The starting design is a 94-residue minibinder set against the Mu-like prophage protein gp36 from Hyphomicrobiales. All structures and binding outcomes here are computed predictions, and none has been measured in an experiment.

Target sequence: MTYATRADIEAIYGASHLATLVAHDVDLDVAVGRALDAAARQMEPYLRKRYRLPLPAGASQMLMQCAIDIACWQLAPAGDRISEQIEKRAKLRLEFLRELAAGKVDLVELDTYLLQPAAEGTVSEGSTSGASFSADQRRWPAGGDML

Starting design: SNFSPELRKKFREINYLLLDGEAREAVKLAREVLKKNPGNPAVKEKLLEIFEDYVRYNELFEEDPAPPLGGEFMRRLKENLRAARELIEEIKSQ

The two are predicted to dock like this:
Amino acid sequence: MTYATRADIEAIYGASHLATLVAHDVDLDVAVGRALDAAARQMEPYLRKRYRLPLPAGASQMLMQCAIDIACWQLAPAGDRISEQIEKRAKLRLEFLRELAAGKVDLVELDTYLLQPAAEGTVSEGSTSGASFSADQRRWPAGGDML
Amino acid sequence: SNFSPELRKKFREINYLLLDGEAREAVKLAREVLKKNPGNPAVKEKLLEIFEDYVRYNELFEEDPAPPLGGEFMRRLKENLRAARELIEEIKSQ
């Protein structure tokens, strides 16, 4: 499972962006594909702490952006001025993933994949048992408009 | 480039192994390159560049995200970083 494609990178940063990052001694398409696969593997420990995996393709624009920026940083050569900007973006995305895994930030588009359904805990806060008593719905709290 | 096509192919293979998370295999291939190119400072510099970039990138993930979720991932990461760092020290000591 990958969270972004080469086309996603080109849409955001332009086609020439990857050509400036990737060393001439590797195939661009292969290197970018492997870097995106690596980014997905590196994101999964953070996501697995909160979510059931796999997540659907295109489930979150934020996760797509994380994958893009992490992959671009892996491709960038060290010591370059443009590489410093790419590193800065990757560090911001990694900090976001750490905060996501710690529960300090949320991605509401992923609530149905939470390992611990938030709405079930919320509904039990003293709602009449009749409302929660749609008894088969404890496992599908997002089936209402509660987001 | 200053490298033969065969040597450039080896650097490409090393880069792909590192991107795939196979640093121990990448190190084995790098040692073969060093043996076949003894005393070549350009080869040493290129390999240092490749593996120092790998270490720089992967050190950001060395923080344990959570022990239960980080078990096998962190074990492989630490093994891979150790192998890359050992190779870097070997090259610098030559």
């Amino acid at each position: 499972m990958t969270y972004a494609t080469r086309a996603d990178i080109e849409a955001i940063y332009g086609a020439s962006h990857l050509a400036t990052l990737v060393a001439h001694d590797v195939d661009l398409d292969v290197a970018v594909g492997r870097a995106l696969d690596a980014a997905a593997r590196q994101m999964e420990p953070y996501l697995r702490k909160r979510y059931r995996l796999p997540l659907p393709a295109g489930a979150s624009q934020m996760l797509m952006q994380c994958a893009i920026d992490i992959a671009c940083w892996q491709l960038a050569p060290a010591g370059d001025r443009i590489s410093e900007q790419i590193e800065k973006r990757a560090k911001l995305r990694l900090e976001f993933l750490r905060e996501l895994a710690a529960g300090k930030v949320d991605l509401v588009e992923l609530d149905t994949y939470l390992l611990q359904p938030a709405a079930e805990g919320t509904v039990s806060e003293g709602s009449t048992s009749g409302a929660s008593f749609s008894a088969d719905q404890r496992r599908w709290p997002a089936g209402g408009d509660m987001l | 480039s200053n490298f033969s096509p065969e040597l450039r192919k080896k650097f490409r293979e090393i880069n792909y192994l590192l991107l795939d998370g196979e640093a121990r295999e990448a190190v084995k291939l790098a040692r073969e390159v060093l043996k076949k190119n003894p005393g070549n400072p350009a080869v040493k510099e290129k390999l240092l560049e490749i593996f120092e970039d790998y270490v720089r990138y992967n050190e950001l993930f060395e923080e344990d995200p959570a022990p239960p979720l980080g078990g096998e991932f962190m074990r492989r990461l630490k093994e891979n970083l150790r192998a890359a760092r050992e190779l870097i020290e070997e090259i610098k000591s030559q």

The binder meets the target mainly through helices 1 and 3. On helix 1, Arg12 and Tyr16 lie against the target loop around Val26, while Leu19 and Asp20 meet the target helix bearing Arg34 and Arg41. On helix 3, Arg56, Tyr57 and Leu60 gather around target Trp73, and Phe61 touches target Gln42 and Leu94. The following binder loop and Phe73 of helix 4 extend the interface to target Pro45, Tyr46 and Lys49. Each step is compared with the working design, the best variant so far.

## Step 1: Asp20Trp

Asp20Trp, in helix 1, is expected to hurt binding severely. The aspartate forms a salt bridge with target Arg34, and its backbone hydrogen-bonds to target Arg41. Tryptophan removes the charge and adds bulk, either of which could explain why the variant cannot be placed reliably on the target. Asp20 stays.

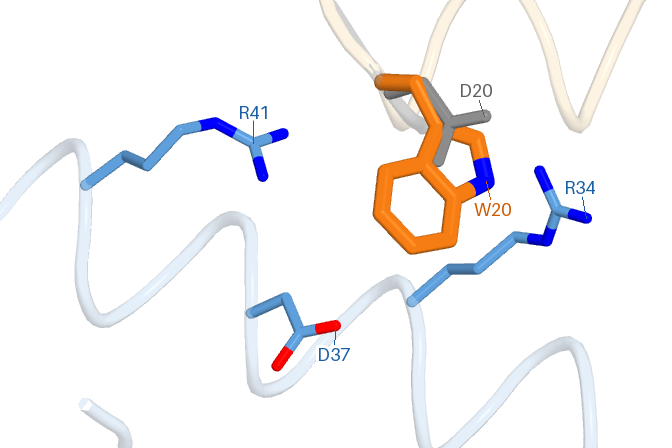
Asp20Trp overlaid on the earlier pose, with the old side chain in gray, the new one in orange and target Arg34, Asp37 and Arg41 in blue. The close-ups each come from a single predicted structure, whose polar contacts are dashed; the text follows the consensus of the predictions, so the two can differ.

## Step 2: Tyr16Lys

One turn earlier in the helix, Tyr16Lys is also expected to hurt greatly. Tyrosine rests on target Val26, Val30 and Arg34 and hydrogen-bonds to the backbone of target Asp27. With lysine, no dependable binding arrangement emerges. A flexible, charged chain is probably a poor substitute for a ring lying over valines and beside an arginine, and Tyr16 is retained.

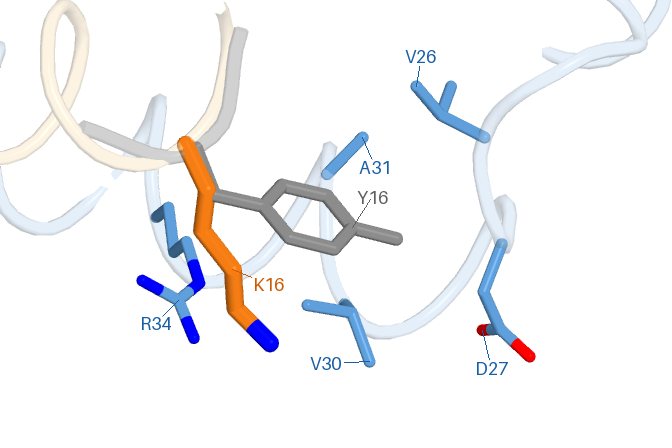
Tyr16Lys overlaid on the earlier pose, near target Val26, Asp27, Val30 and Arg34.

## Step 3: Arg12Lys and Phe61Asn

Together, Arg12Lys in helix 1 and Phe61Asn in helix 3 are expected to hurt badly, and both are discarded. Arg12 had touched target Val26, and Phe61 target Gln42 and Leu94; the variant's position on the target is uncertain. Exchanging an aromatic ring for a small amide is the more drastic change, but the pair does not show which mutation is responsible.

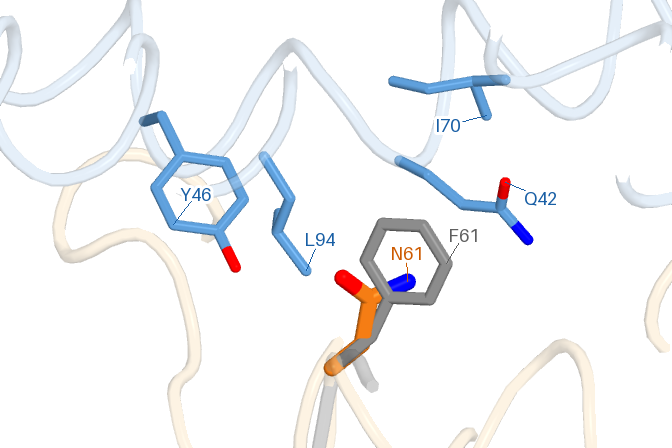
Phe61Asn overlaid on the earlier pose, near target Gln42, Tyr46, Ile70 and Leu94.

## Step 4: Tyr57Lys

Tyr57Lys, in helix 3, is expected to help a great deal and enters the working design. Tyrosine lay against target Gln42, Ile70, Trp73 and Gln74. Lysine still leans on Trp73 but also hydrogen-bonds to the target backbone at Trp73, Gln74 and Ala76.

Here a target helix ends and turns into a loop. Carbonyl oxygens at a helix's C-terminal end lack their usual partners, so capping them with an ammonium group plausibly accounts for the gain. Elsewhere, binder Arg56 acquires a salt bridge to target Glu87, while binder Tyr16 and Lys46 lose contacts with the target loop from Asp25 to Asp27.

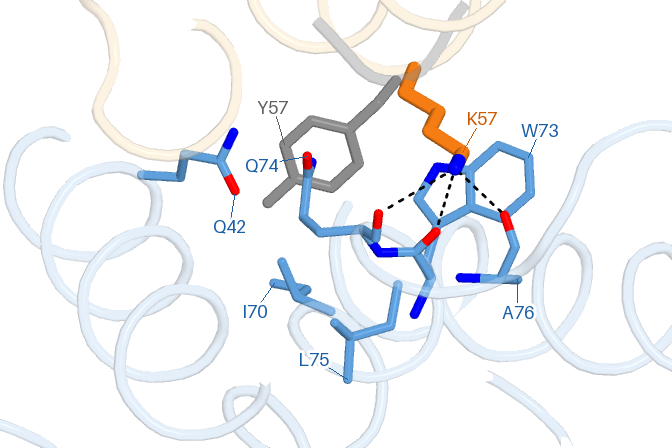
Tyr57Lys with target Gln42, Ile70, Trp73, Gln74 and Ala76.

## Step 5: Ala66Leu

Little change is expected from Ala66Leu, in the loop after helix 3. Alanine only grazes target Ala102, and leucine merely brushes that residue and Ala101, apparently burying too little surface to matter. Binder Leu19 also loses contact with target Gln74. The working design keeps alanine.

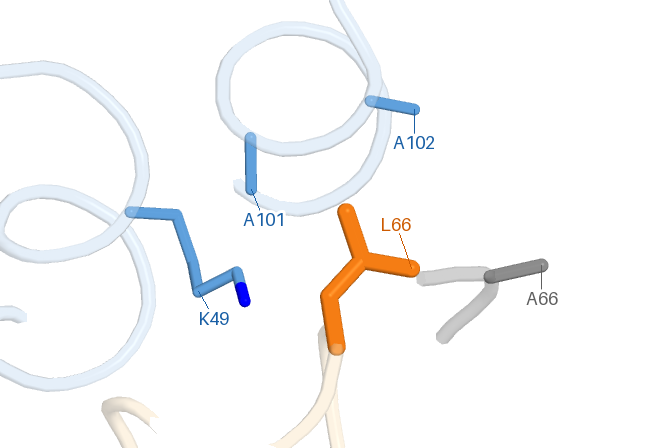
Ala66Leu near target Lys49, Ala101 and Ala102, with the old binder overlaid on the new pose.

## Step 6: Lys57Phe

Returning a ring to helix 3 with Lys57Phe is expected to hurt sharply. Phenylalanine's side chain cannot donate the hydrogen bonds that lysine makes to the backbone of target Trp73, Gln74 and Ala76. Their loss is the likely cause, although the modelled complex is too uncertain for its contacts to be read. Lys57 remains.

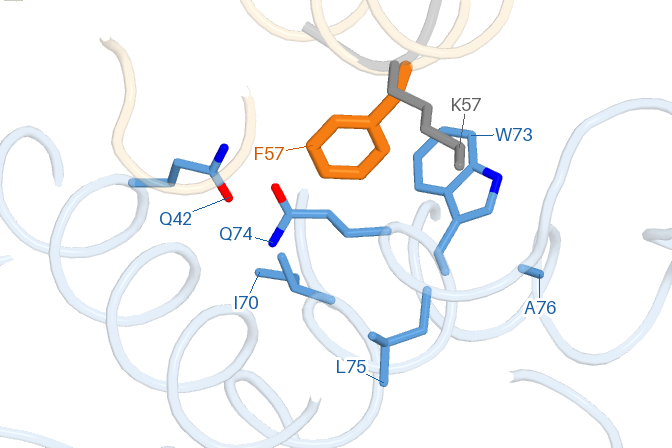
Lys57Phe with target Gln42, Ile70, Trp73, Gln74 and Ala76.

## Step 7: Asn15Phe

Asn15Phe, in helix 1, is expected to help and is carried forward. Asparagine had no consistent contact with the target, and phenylalanine only skims target Gln74 and Leu75. The clearer changes are nearby: binder Arg12 hydrogen-bonds to the backbone of target Asp25, and binder Tyr16 recovers its contacts with target Val26 and Asp27. The benefit may therefore be indirect, with the ring helping to seat helix 1 against that loop.

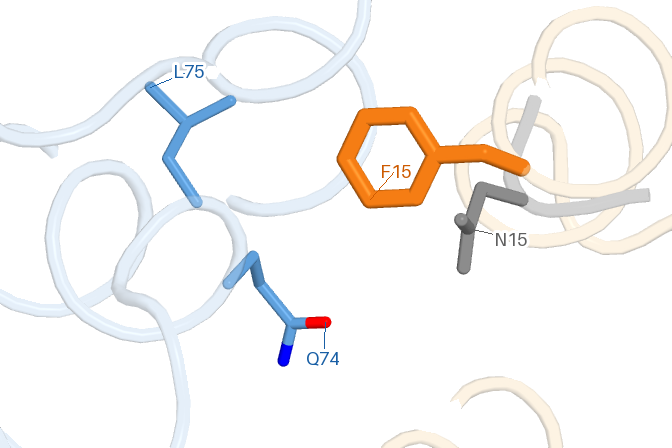
Asn15Phe beside target Gln74 and Leu75.

## Step 8: Leu19Gln

Making helix 1 more polar through Leu19Gln is expected to hurt. Leucine lies against target Arg34 and Gln74, whereas glutamine touches target Arg34 and Ala38 and hydrogen-bonds to the arginine. Binder Asp20 even gains a salt bridge to target Arg41. However, the loop contacts gained in step 7 disappear, which may outweigh the new polar interactions. Leucine is kept.

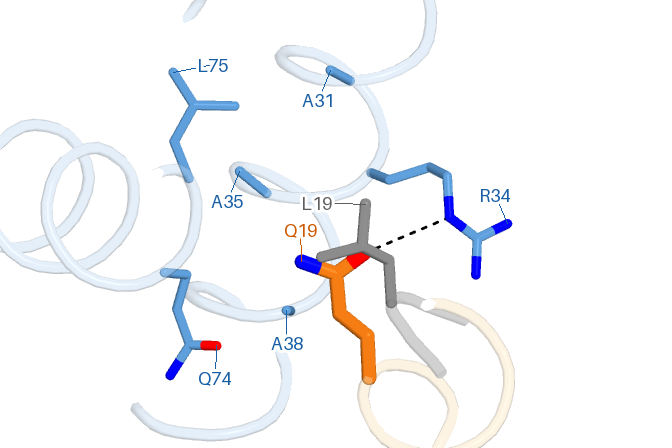
Leu19Gln among target Ala31, Arg34, Ala38 and Gln74.

## Step 9: Asp64Thr

The loop mutation Asp64Thr is expected to make no real difference and is not adopted. Both residues rest against target Tyr46, and threonine adds a hydrogen bond to it. Such a bond may bring little when it simply replaces one to water.

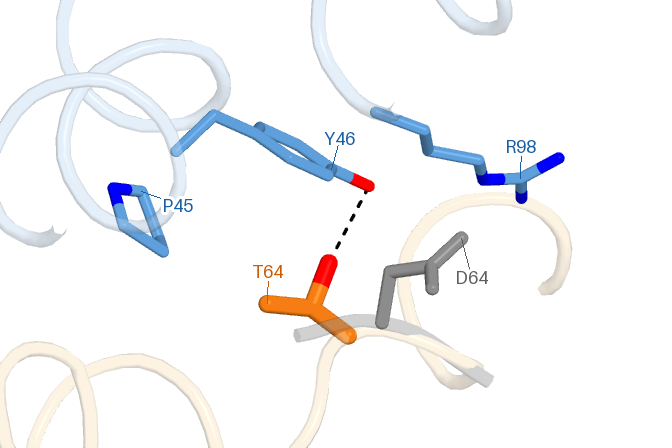
Asp64Thr with target Pro45, Tyr46 and Arg98.

## Step 10: Pro65Met

Predicted binding stays about level with Pro65Met, at the next loop position. Proline has no persistent target contact, while methionine reaches target Pro45 and Tyr46. Meanwhile, the backbone of binder Leu60 loses its hydrogen bond to target Arg98, so gain and loss may cancel. Proline stays.

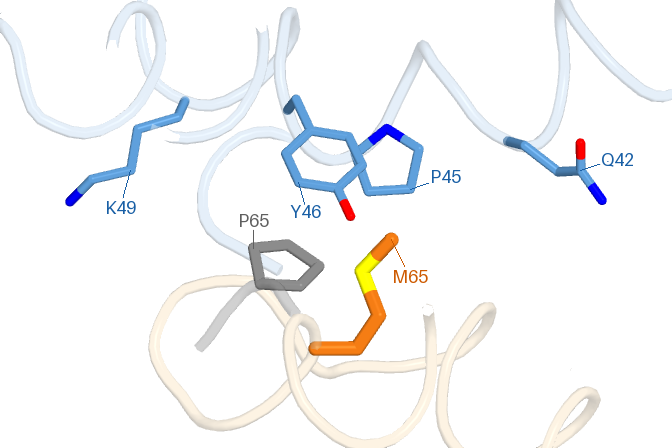
Pro65Met with target Gln42, Pro45, Tyr46 and Lys49.

## Step 11: Leu19Phe

Leu19Phe, in helix 1, is expected to hurt greatly and is rejected. The ring preserves leucine's contacts with target Arg34 and Gln74 and adds target Ala35 and Leu75, and the backbone bond to target Arg41 survives. These contacts do not explain the decline, though a rigid ring may fit the space less comfortably.

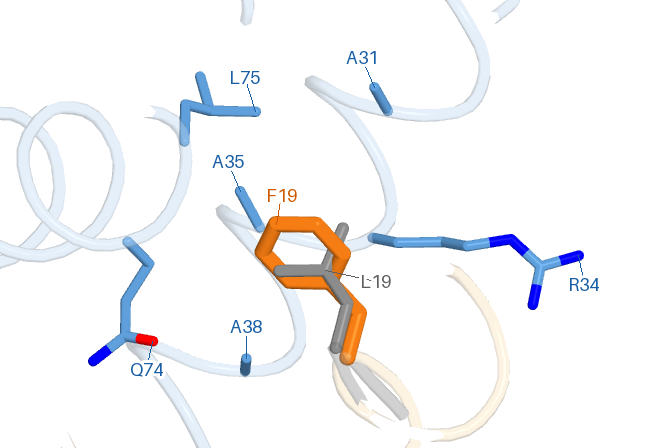
Leu19Phe among target Arg34, Ala35, Gln74 and Leu75.

## Step 12: Asp53Gly

Removing a helix 3 side chain with Asp53Gly is expected neither to help nor to hurt. Aspartate scarcely reaches target Ala76 and Ala78, and glycine makes no lasting contact, which suggests a peripheral position. Binder Lys57 loses its bond to the backbone of target Trp73, while binder Leu19 picks up target Ala35. The working design is unchanged.

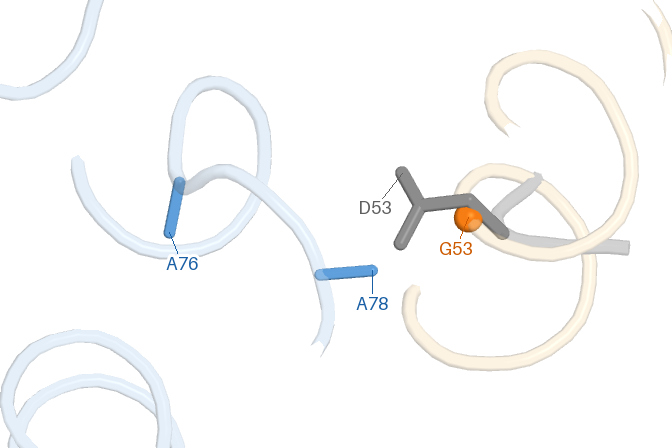
Asp53Gly beside target Ala76 and Ala78.

## Step 13: Lys57Phe

With Phe15 now present, Lys57Phe is again expected to hurt severely. This time the ring can be located, lying on target Gln42, Ile70, Trp73 and Gln74 as the original tyrosine did. Lysine's bonds to the target backbone are gone, as is the bond from binder Asn58 to target Gln42. Broader packing seems unable to replace the helix cap, and lysine is retained.

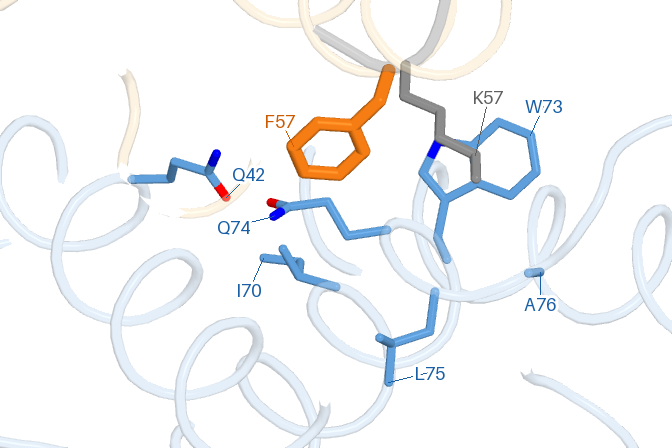
Lys57Phe among target Gln42, Ile70, Trp73, Gln74 and Ala76.

## Step 14: Leu19Lys and Phe61His

Combining Leu19Lys in helix 1 with Phe61His in helix 3 is expected to hurt a great deal. Leu19 had contacted target Arg34 and Gln74, and Phe61 target Gln42, Tyr46, Trp73 and Leu94; the variant finds no convincing placement. Lysine brings positive charge near target arginines, and histidine is more polar than phenylalanine. Either could be costly, and neither is kept.

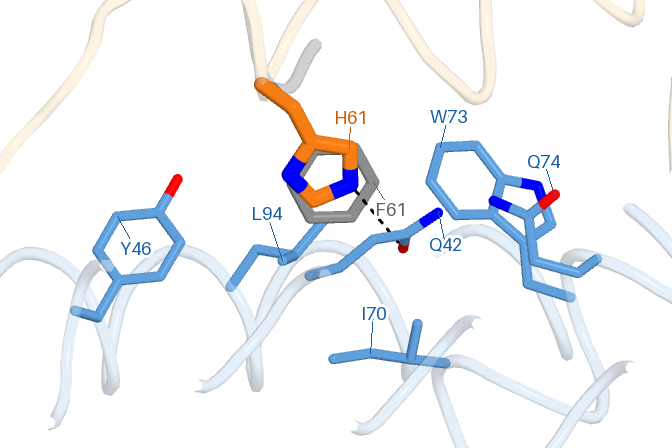
Phe61His with target Gln42, Tyr46, Trp73 and Leu94.

## Step 15: Asn58His and Asp64Tyr

Asn58His in helix 3 and Asp64Tyr in the loop are together expected to help, and both join the working design. Histidine gives up asparagine's hydrogen bond to target Gln42 and makes only glancing contact. Where aspartate rested on target Tyr46, tyrosine bonds to it through its own backbone and lays its ring along target Lys91, Leu94, Glu95 and Arg98.

Long charged side chains have hydrocarbon stems that, alongside a leucine, can accommodate a ring. This added surface is a plausible source of the gain, but neither mutation is tested alone.

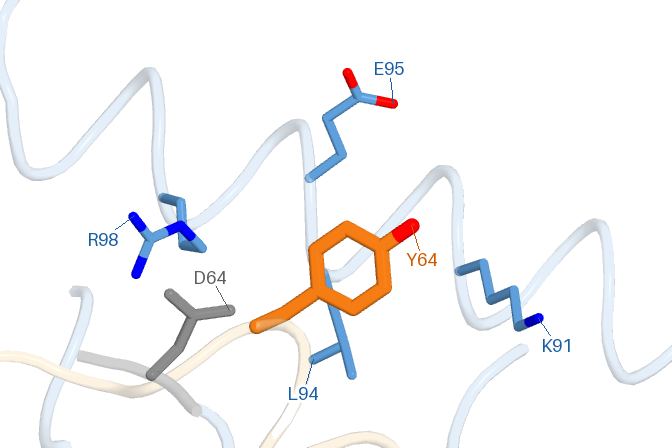
Asp64Tyr with target Lys91, Leu94, Glu95 and Arg98, the old binder overlaid on the new pose.

## Step 16: Asp20Leu and Phe61Asp

Asp20Leu in helix 1, paired with Phe61Asp in helix 3, is expected to hurt badly. Leucine still touches target Arg34 but cannot form the salt bridge. The new aspartate hydrogen-bonds to target Gln42 and Tyr46 but loses the ring's contact with target Leu94. The binder also shifts, shedding backbone bonds to target Asp25 and Asp27. Either mutation may contribute, and both are dropped.

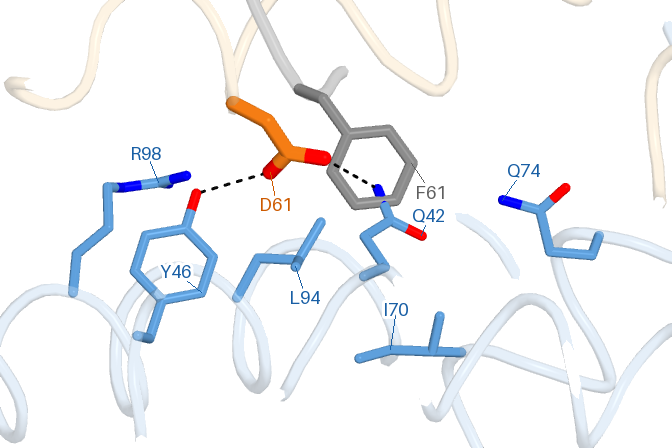
Phe61Asp with target Gln42, Tyr46, Leu94 and Arg98.

## Step 17: Lys57Ile and Tyr64Lys

Changing helix 3 and the loop through Lys57Ile and Tyr64Lys is expected to hurt heavily. Isoleucine remains against target Trp73 and Gln74 but lacks lysine's bonds to the target backbone. Lys64 holds no stable contact where tyrosine covered the target helix around Leu94. The two losses cannot be weighed separately, and the variant is set aside.

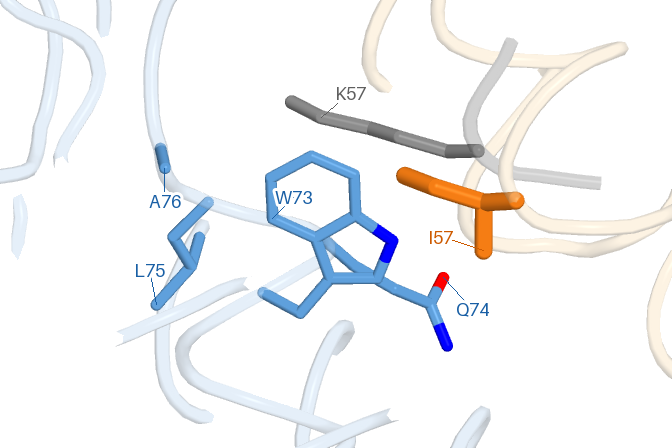
Lys57Ile with target Trp73, Gln74, Leu75 and Ala76.

## Step 18: Arg56Phe and Pro65Glu

Arg56Phe in helix 3 and Pro65Glu in the loop are jointly expected to hurt, so neither is adopted. Arginine lay on target Trp73 and Ala78, whereas phenylalanine meets target Glu87. Proline, which by now touches target Arg98 and bonds to it through the backbone, gives way to a glutamate with no regular contact. Binder Leu60 also loses target Ala90 and Leu94, suggesting a looser fit across this region.

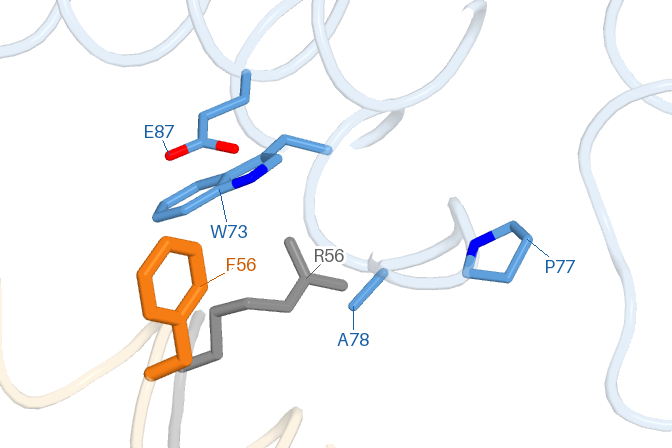
Arg56Phe with target Trp73, Pro77, Ala78 and Glu87.

## The final design and what gp36 favors

The best variant carries Asn15Phe, Tyr57Lys, Asn58His and Asp64Tyr. It is predicted to bind far better than the starting design, with a confidently modelled interface.

Final design: SNFSPELRKKFREIFYLLLDGEAREAVKLAREVLKKNPGNPAVKEKLLEIFEDYVRKHELFEEYPAPPLGGEFMRRLKENLRAARELIEEIKSQ

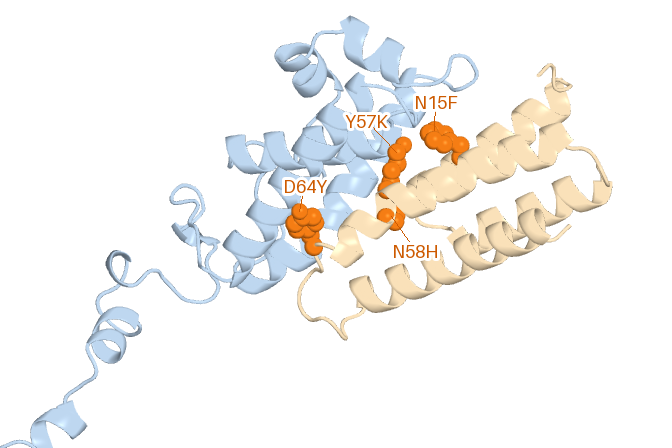
The whole final complex, with the target in pale blue, the binder in pale orange and side chains that differ from the start as orange spheres.

The predictions most clearly favor lysine at binder position 57, where it can cap the target backbone around Gln74 and Ala76. On helix 1, they favor Tyr16 over the target's valines, a medium-sized aliphatic Leu19, an acidic Asp20 facing target Arg34, and a supporting ring at position 15.

Around target Leu94, they favor hydrophobic cover from binder Leu60, Phe61 and Tyr64. The evidence here is less direct: Leu60 is never varied, Phe61 is replaced only alongside other mutations, and Tyr64 arrives with His58. Binder positions 53, 65 and 66 each tolerate a single substitution, though all in designs that precede Tyr64.

The predictions argue against aromatic rings at binder positions 19, 20 and 57, lysine at 16, glutamine at 19 and, more tentatively, polar residues at 61. Extra contacts alone are a poor guide. This target appears to prefer a donor for its exposed backbone, an acid for its Arg34, and nonpolar side chains sized to fit its hydrophobic patches.